User: The target is a putative DNA-binding protein of the MmcQ/YjbR family, from Rhodobacterales.

Target sequence: MARPPFRQPDQPVAIDQRKESPHSPFMSRDRVNQICATFPGAEVSDPWGGGHDAWKVCGKMFASMGSVTPGVSVKTDSIETAQMLIDAGVGTKAKYFHRSWINIPLDGDEEELRHRLTVSYDIVRSGLTKKLQNSLPPRGE

Starting nanobody: QVQLQESGGGLVQAGGSLRLSCAASGSIISNYISGWYRQAPGKQREFVAISFTRRIRYAGSVKGRFTISRDNAKNTVYLQMNSLEPEDTAVYYCNVLVGRKNYWGQGTQVTVSA

Co-folded model of the target and the binder:
Amino acid sequence: MARPPFRQPDQPVAIDQRKESPHSPFMSRDRVNQICATFPGAEVSDPWGGGHDAWKVCGKMFASMGSVTPGVSVKTDSIETAQMLIDAGVGTKAKYFHRSWINIPLDGDEEELRHRLTVSYDIVRSGLTKKLQNSLPPRGE
Amino acid sequence: QVQLQESGGGLVQAGGSLRLSCAASGSIISNYISGWYRQAPGKQREFVAISFTRRIRYAGSVKGRFTISRDNAKNTVYLQMNSLEPEDTAVYYCNVLVGRKNYWGQGTQVTVSA
Repeated sequence: MARPPFRQPDQPVAIDQRKESPHSPFMSRDRVNQICATFPGAEVSDPWGGGHDAWKVCGKMFASMGSVTPGVSVKTDSIETAQMLIDAGVGTKAKYFHRSWINIPLDGDEEELRHRLTVSYDIVRSGLTKKLQNSLPPRGE
Repeated sequence: QVQLQESGGGLVQAGGSLRLSCAASGSIISNYISGWYRQAPGKQREFVAISFTRRIRYAGSVKGRFTISRDNAKNTVYLQMNSLEPEDTAVYYCNVLVGRKNYWGQGTQVTVSA
């Protein structure tokens, strides 16, 4: 009966749960984590001991989700850019971060949030030493 | 590269109206954030109005008097300013964020006499 090679059954129930969120918040913590995990060299940790997702590349943080404040905090190019994004309603001040960071609520537009995660990763990656940057594959396009 | 050119400033009496224009040229993608900021002498630059996709936001001091609009075919952003007050006197700056780059115009003077 096992004419094709045996295979572990796919986990369709888990895949179906991951695939199907047809109407809930536009983004979820899990979805943000899925996106961040695609960036080269990205690693997640919980540096404050409970309920945090801190995403880093070569030890430098580019995204953070905490247990108290909803949303994801990301780095922007400057204090000026952060302020313009806050004025536009994309995010709010990221408490406990440098003023160039903003906190983006997860119930907003997914494409904008994906863009902001990508920009934050790129900013942080570009600030690494050349040796570290060269050790990472390109993010792609 | 994006270049911004503001126009439409000038001197107006209190209660009057002006319409500012900001023509953008160069490499612009859709869904950019655009807005107006202003700076009075001796004060920090302050937010006036901003447009992103379908969202429009105003500073409280101008809400109901100022209207931001956009003509995407002309890559032009407008600020209609009605019921002007002397406190609206400032240099008005057009600002756009395209991708990661923040672009500013040179500014246009608006002076509102009592």

Advisor: All structures and effects on binding here are computed rather than measured.

User: The nanobody's Ile50 in CDR2 touches target Met84, Asp87 and Ala88; its Leu97 in CDR3 touches target Thr81, Met84 and Leu85. Does binding get worse or better with Ile50Leu+Leu97Tyr?

Advisor: Much worse, most likely. No reliable binding pose emerges. Tyrosine may be too bulky against this helix, though either mutation could be responsible.

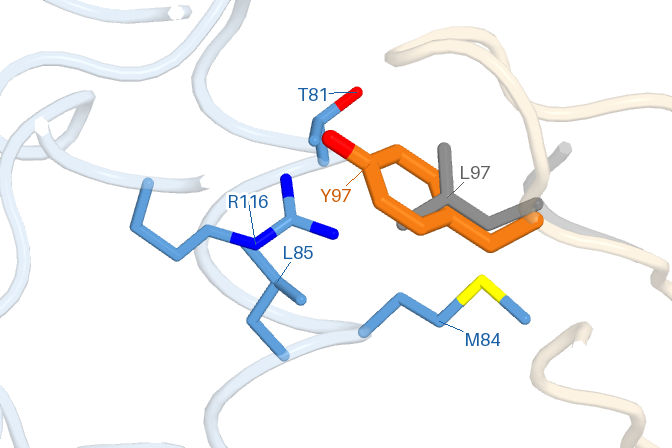
Leu97Tyr is overlaid on the parent pose, old side chain gray and new orange, with target Thr81, Met84 and Leu85 blue. The close-ups each come from a single predicted structure, whose polar contacts are dashed; only those that persist from model to model count as bonds in the text.

User: Asn95 in CDR3 also rests on target Met84. Is binding impaired by Asn95Phe+Leu97Phe?

Advisor: Yes, the prediction is severe impairment. The complex cannot be modelled confidently; two added rings may crowd the helix.

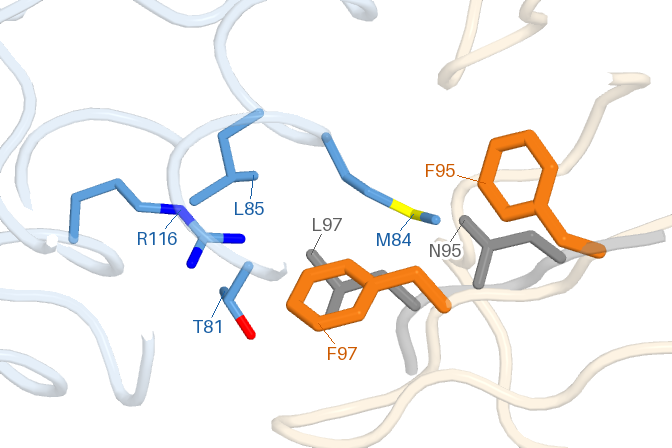
Asn95Phe+Leu97Phe is shown with target Thr81, Met84 and Leu85.

User: Phe52 in CDR2 lies against target Val90 and Glu112, while Val96 in CDR3 grazes target Met84. Does Phe52Leu+Val96Thr lose or gain affinity?

Advisor: Neither is predicted, so the parent sequence stays. Leu52 only brushes target Ala88, Val90 and Glu112, and Thr96 still grazes Met84, suggesting that the ring's packing contributes little.

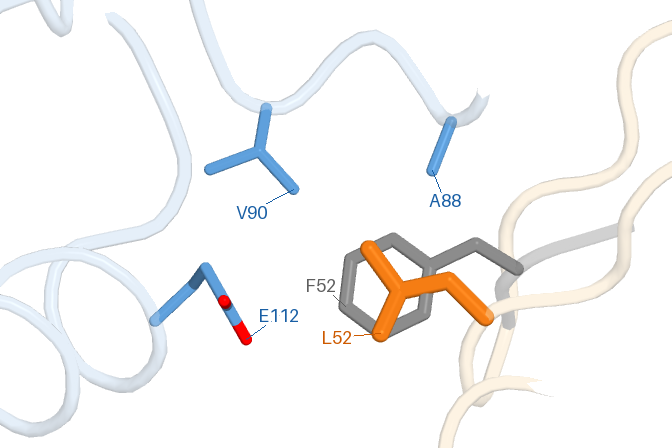
Phe52Leu is shown with target Ala88, Val90 and Glu112.

User: Ile33 in CDR1 touches target Met84 and Ala88. Arg100 in CDR3 salt-bridges target Asp77 and touches Val119 and Ile123. Is binding worse or better with Ile33Val+Arg100His?

Advisor: Much worse, most likely. Val33 keeps only target Met84, and His100 keeps only Val119 and Ile123. Losing the salt bridge is a plausible cause, though the mutations are not separated.

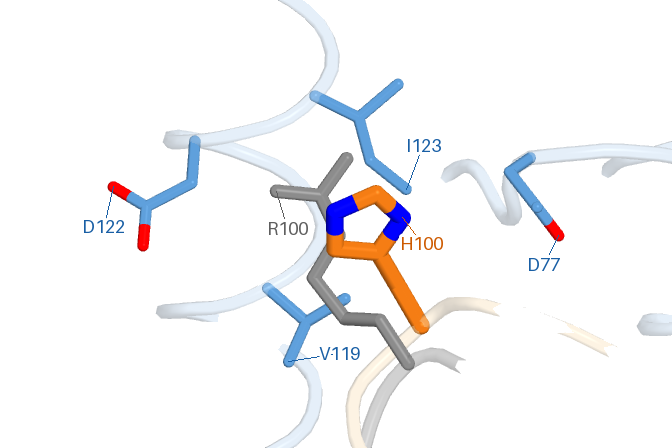
Arg100His is shown with target Asp77, Val119 and Ile123.

User: Arg54 in CDR2 has no stable target contact. Does Ile33Pro+Arg54Gly impair binding?

Advisor: Yes, heavily, by prediction. No dependable pose is found. Proline restricts a backbone and glycine loosens it, so either might disturb its loop.

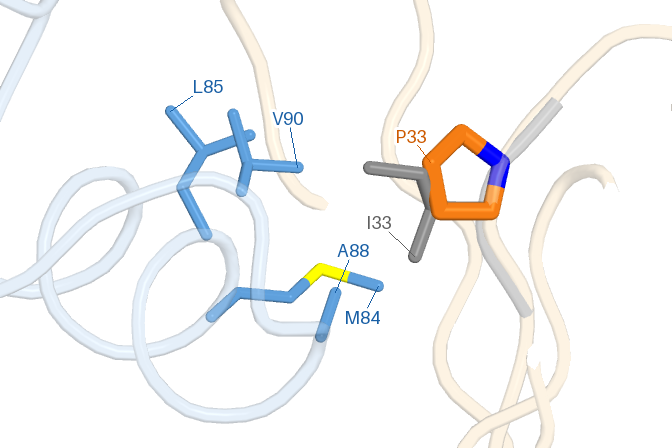
Ile33Pro is overlaid on the parent pose beside target Met84 and Ala88.

User: Arg57 in CDR2 hydrogen-bonds to the backbone of target Ile86 and Asp87 and lies along Asp87 to Gly89. Does Arg57Trp+Val96Asn lose or gain affinity?

Advisor: It loses much of its predicted affinity, and its placement is uncertain. Tryptophan probably cannot reproduce arginine's hydrogen bonds at the helix end, though Asn96 may also hurt.

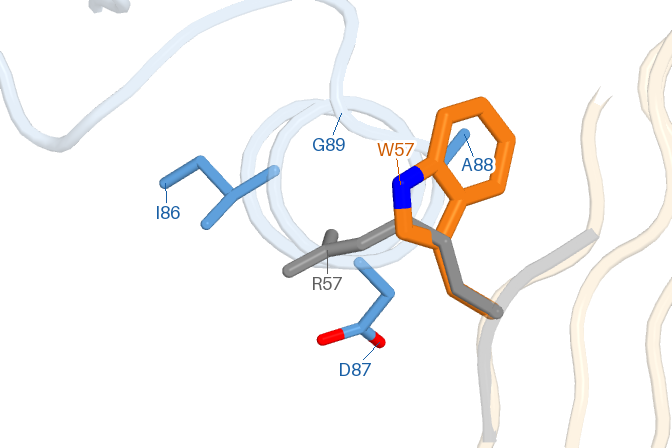
Arg57Trp is overlaid on the parent pose beside target Ile86 to Gly89.

User: Returning to Ile33, on target Met84 and Ala88, and Phe52, on target Val90 and Glu112, is binding worse or better with Ile33Ala+Phe52Tyr?

Advisor: Better, most likely, and this becomes the parent sequence. Ala33 keeps target Met84. Tyr52 retains the ring's contacts, adds target Ala88 and hydrogen-bonds to Glu112. Its hydroxyl may supply the gain, or the smaller alanine may help the ring settle.

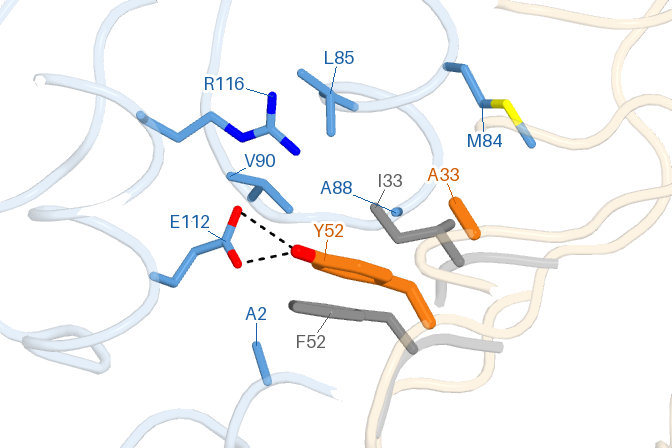
Ile33Ala+Phe52Tyr is shown with target Met84, Ala88, Val90 and Glu112.

User: Arg55 in CDR2 hydrogen-bonds to target Gly89's backbone, while Arg54 still lacks a partner. Is binding impaired by Arg54Asn+Arg55Asp?

Advisor: Yes, modelled binding is impaired. Neither new residue holds a contact, and the nanobody's Arg57 stops packing against target Asp87. Aspartate's side chain cannot donate the lost hydrogen bond, which may contribute.

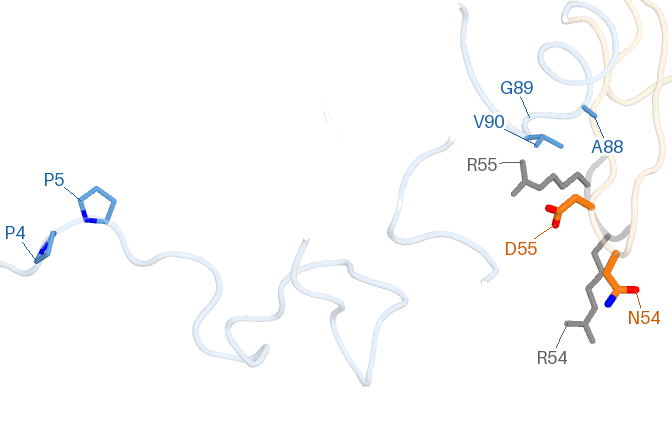
Arg54Asn+Arg55Asp is shown with target Ala88, Gly89 and Val90.

User: Arg100 pairs with target Asp77. Does Arg100Asn alone lose or gain affinity relative to the parent sequence?

Advisor: It is expected to lose affinity. Asn100 still touches target Val119 and Ile123, but the salt bridge disappears, as does a hydrogen bond from nanobody Asn102 to target Thr81. Packing alone seems insufficient here.

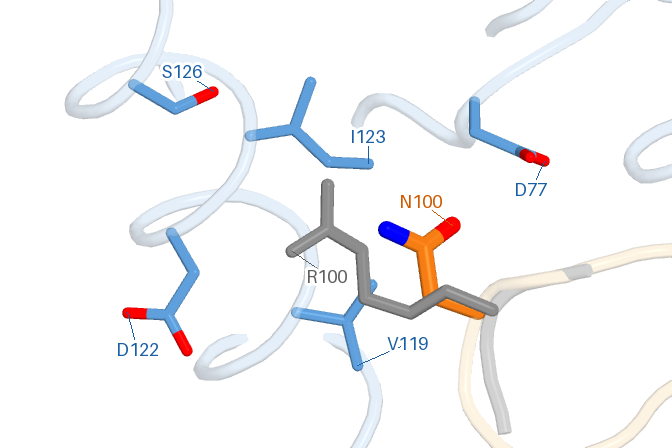
Arg100Asn is shown with target Asp77, Val119 and Ile123.

User: With Arg55 bonded to target Gly89 and Leu97 against target Thr81, Met84 and Leu85, is binding worse or better with Arg55Phe+Leu97Asp?

Advisor: Far worse, most likely. No convincing complex emerges. Burying a charge against methionine and leucine is probably costly, although Phe55 may share the blame.

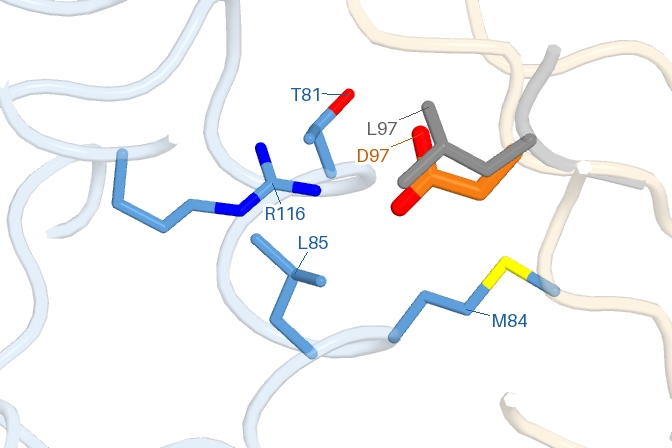
Leu97Asp is overlaid on the parent pose beside target Thr81, Met84 and Leu85.

User: Asn102 in CDR3 touches target Glu80 and hydrogen-bonds to Thr81. Does Asn102Ser impair binding?

Advisor: No, predicted binding is preserved, and the parent sequence stays. Serine only skims those residues, so the hydrogen bond seems dispensable. Elsewhere, Arg55 gains packing against target Gly89, and Ala33 leaves target Met84.

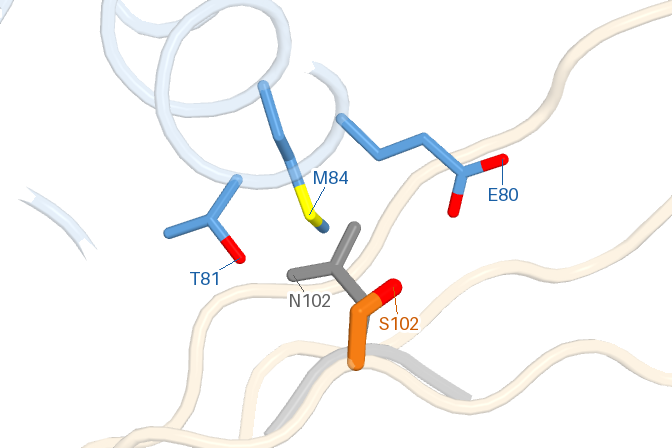
Asn102Ser is shown with target Glu80, Thr81 and Met84.

User: Thr53 in CDR2 makes no lasting target contact. Does Thr53Lys lose or gain affinity?

Advisor: It gains predicted affinity and joins the parent sequence. Lys53 forms salt bridges with target Asp109 and Glu112, although Ala33 loses target Met84. The long, positive side chain apparently reaches an acidic patch that threonine cannot.

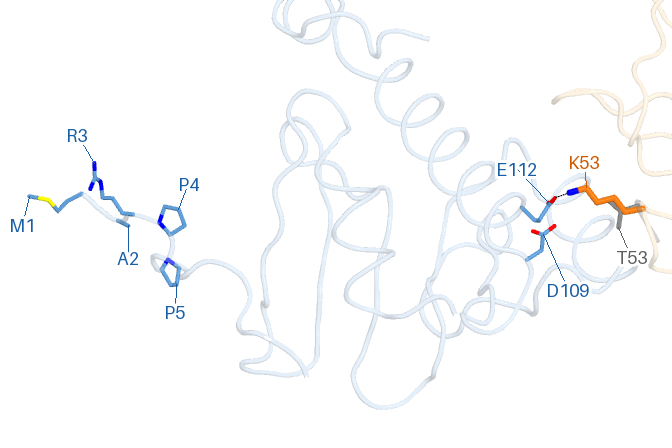
Thr53Lys is shown with target Asp109 and Glu112.

User: Arg55 now rests on target Gly89 and Val90, and Arg100 still pairs with target Asp77. Is binding worse or better with Arg55His+Arg100Leu?

Advisor: Much worse, most likely. The pose is too uncertain to read contacts from. Leucine's inability to form a salt bridge fits the earlier losses at 100, but His55 may matter too.

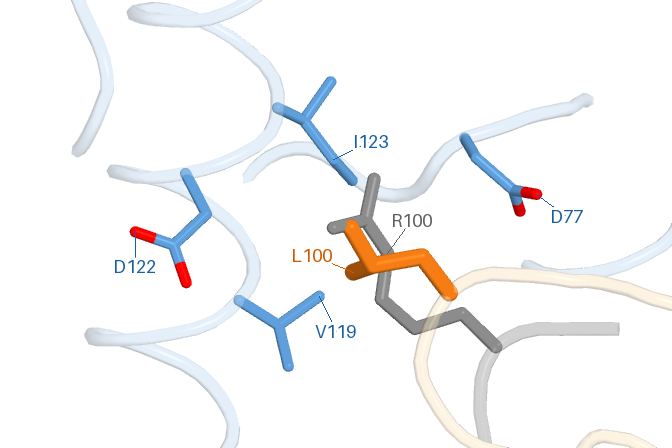
Arg100Leu is shown with target Asp77, Val119 and Ile123.

User: Val96 grazes target Met84, and Asn102 meets target Glu80 and Thr81. Is binding impaired by Val96Ala+Asn102Val?

Advisor: Not at all; predicted binding is enhanced, and both enter the parent sequence. Ala96 remains marginal, while Val102 sits against target Glu80, Thr81 and Met84. Nonpolar packing may suit this spot better than a hydrogen bond, though this round isolates neither mutation.

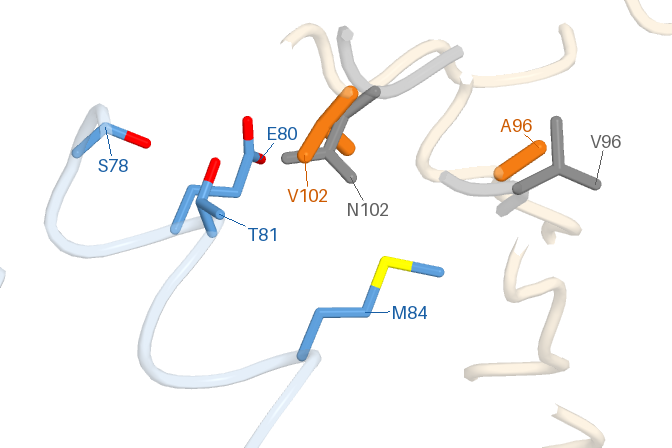
Val96Ala+Asn102Val is shown with target Glu80, Thr81 and Met84.

User: Ser34 in CDR1 just reaches target Met84. Does Ser34Ala lose or gain affinity?

Advisor: Neither gain nor loss is expected, so the parent sequence stands. Ala34 holds no contact, suggesting that the serine adds little.

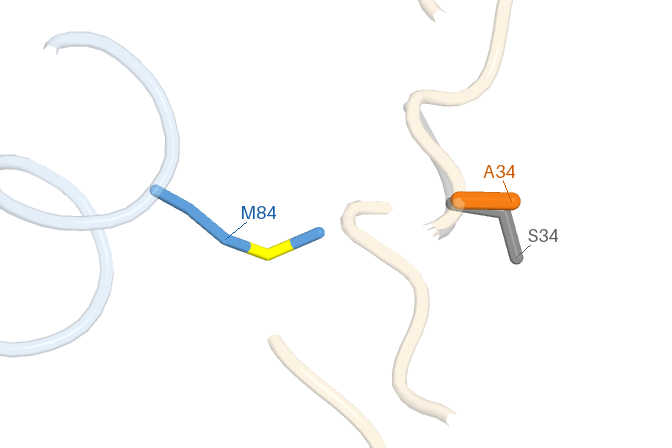
Ser34Ala is shown with target Met84.

User: Arg100 now touches target Val119 and salt-bridges Asp77. Is binding worse or better with Arg100Glu?

Advisor: Most likely neither, and the parent sequence keeps arginine. Glu100 still touches both residues, salt-bridges target Arg116, and hydrogen-bonds to His115 and, through backbone, Thr81. Nanobody Tyr52 loses a hydrogen bond to target Arg116, while nanobody Arg55 and Arg57 gain contacts. The new partners apparently offset the charge reversal.

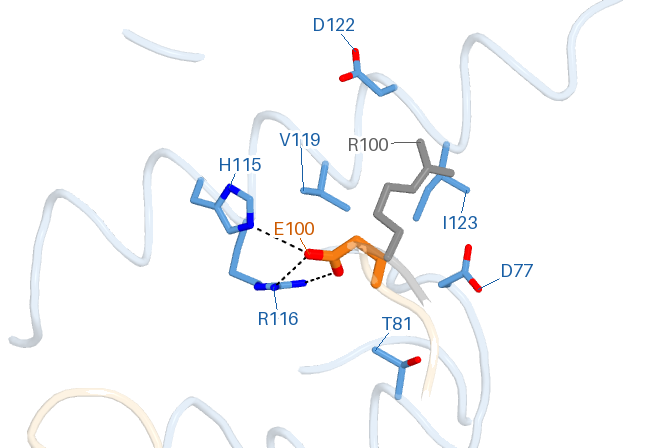
Arg100Glu is shown with target Asp77, Thr81, His115 and Arg116.

User: Val102 sits against target Glu80, Thr81 and Met84. Does Val102Arg impair binding?

Advisor: Yes, computed binding falls sharply. Arg102 keeps target Glu80 and Met84 and salt-bridges Asp87, and nanobody Ala33, Tyr52 and Arg54 gain contacts. However, Asn95, Leu97 and Arg100 lose target Met84, Leu85 and Val119, respectively. The long side chain seems to shift the nanobody, sacrificing CDR3 packing.

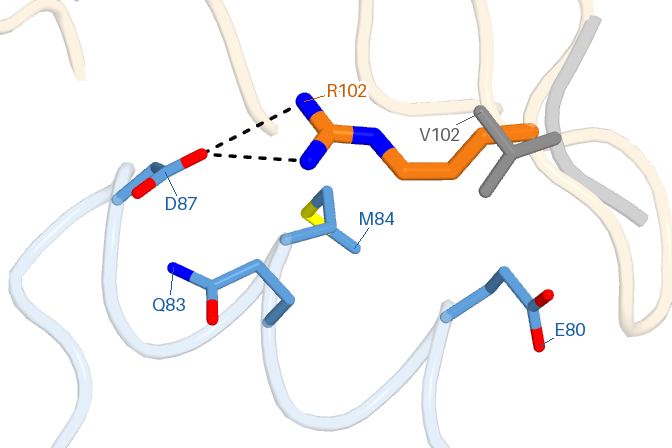
Val102Arg is shown with target Glu80, Met84 and Asp87, with the parent overlaid on the new pose.

User: Which design is best overall?

Advisor: The one carrying Ile33Ala+Phe52Tyr+Thr53Lys+Val96Ala+Asn102Val is predicted to bind far better than the start, with a confidently modelled interface.

Final sequence: QVQLQESGGGLVQAGGSLRLSCAASGSIISNYASGWYRQAPGKQREFVAISYKRRIRYAGSVKGRFTISRDNAKNTVYLQMNSLEPEDTAVYYCNALVGRKVYWGQGTQVTVSA

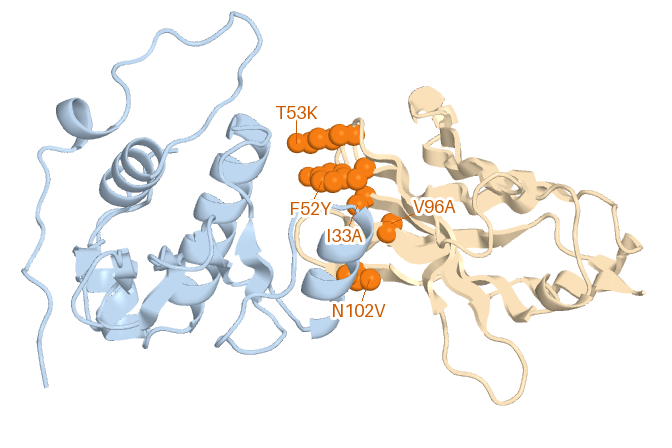
The final complex shows the target pale blue and the nanobody pale orange, with mutated side chains as orange spheres.

User: What does this target want from a binder?

Advisor: The predictions favor compact, mostly nonpolar packing around target Met84, supplied by nanobody Ile50, Asn95, Leu97 and Val102. Hydrogen bonds flank this patch: framework Trp104 to target Glu80, and framework Tyr37 and CDR2 Arg57 to target Asp87, which framework Phe47 also touches.

They also favor tyrosine at 52, alongside a small residue at 33, to bond with target Glu112 and Arg116, and lysine at 53 to pair with Glu112. Position 100 fares best with a charged side chain that finds a partner: arginine for target Asp77 or glutamate for target Arg116.

They disfavor neutral replacements at 100 and arginine at 102. On the weaker evidence of paired mutations, they also disfavor rings at 95 or 97, an acid at 97, proline at 33, and replacing nanobody Arg55 or Arg57.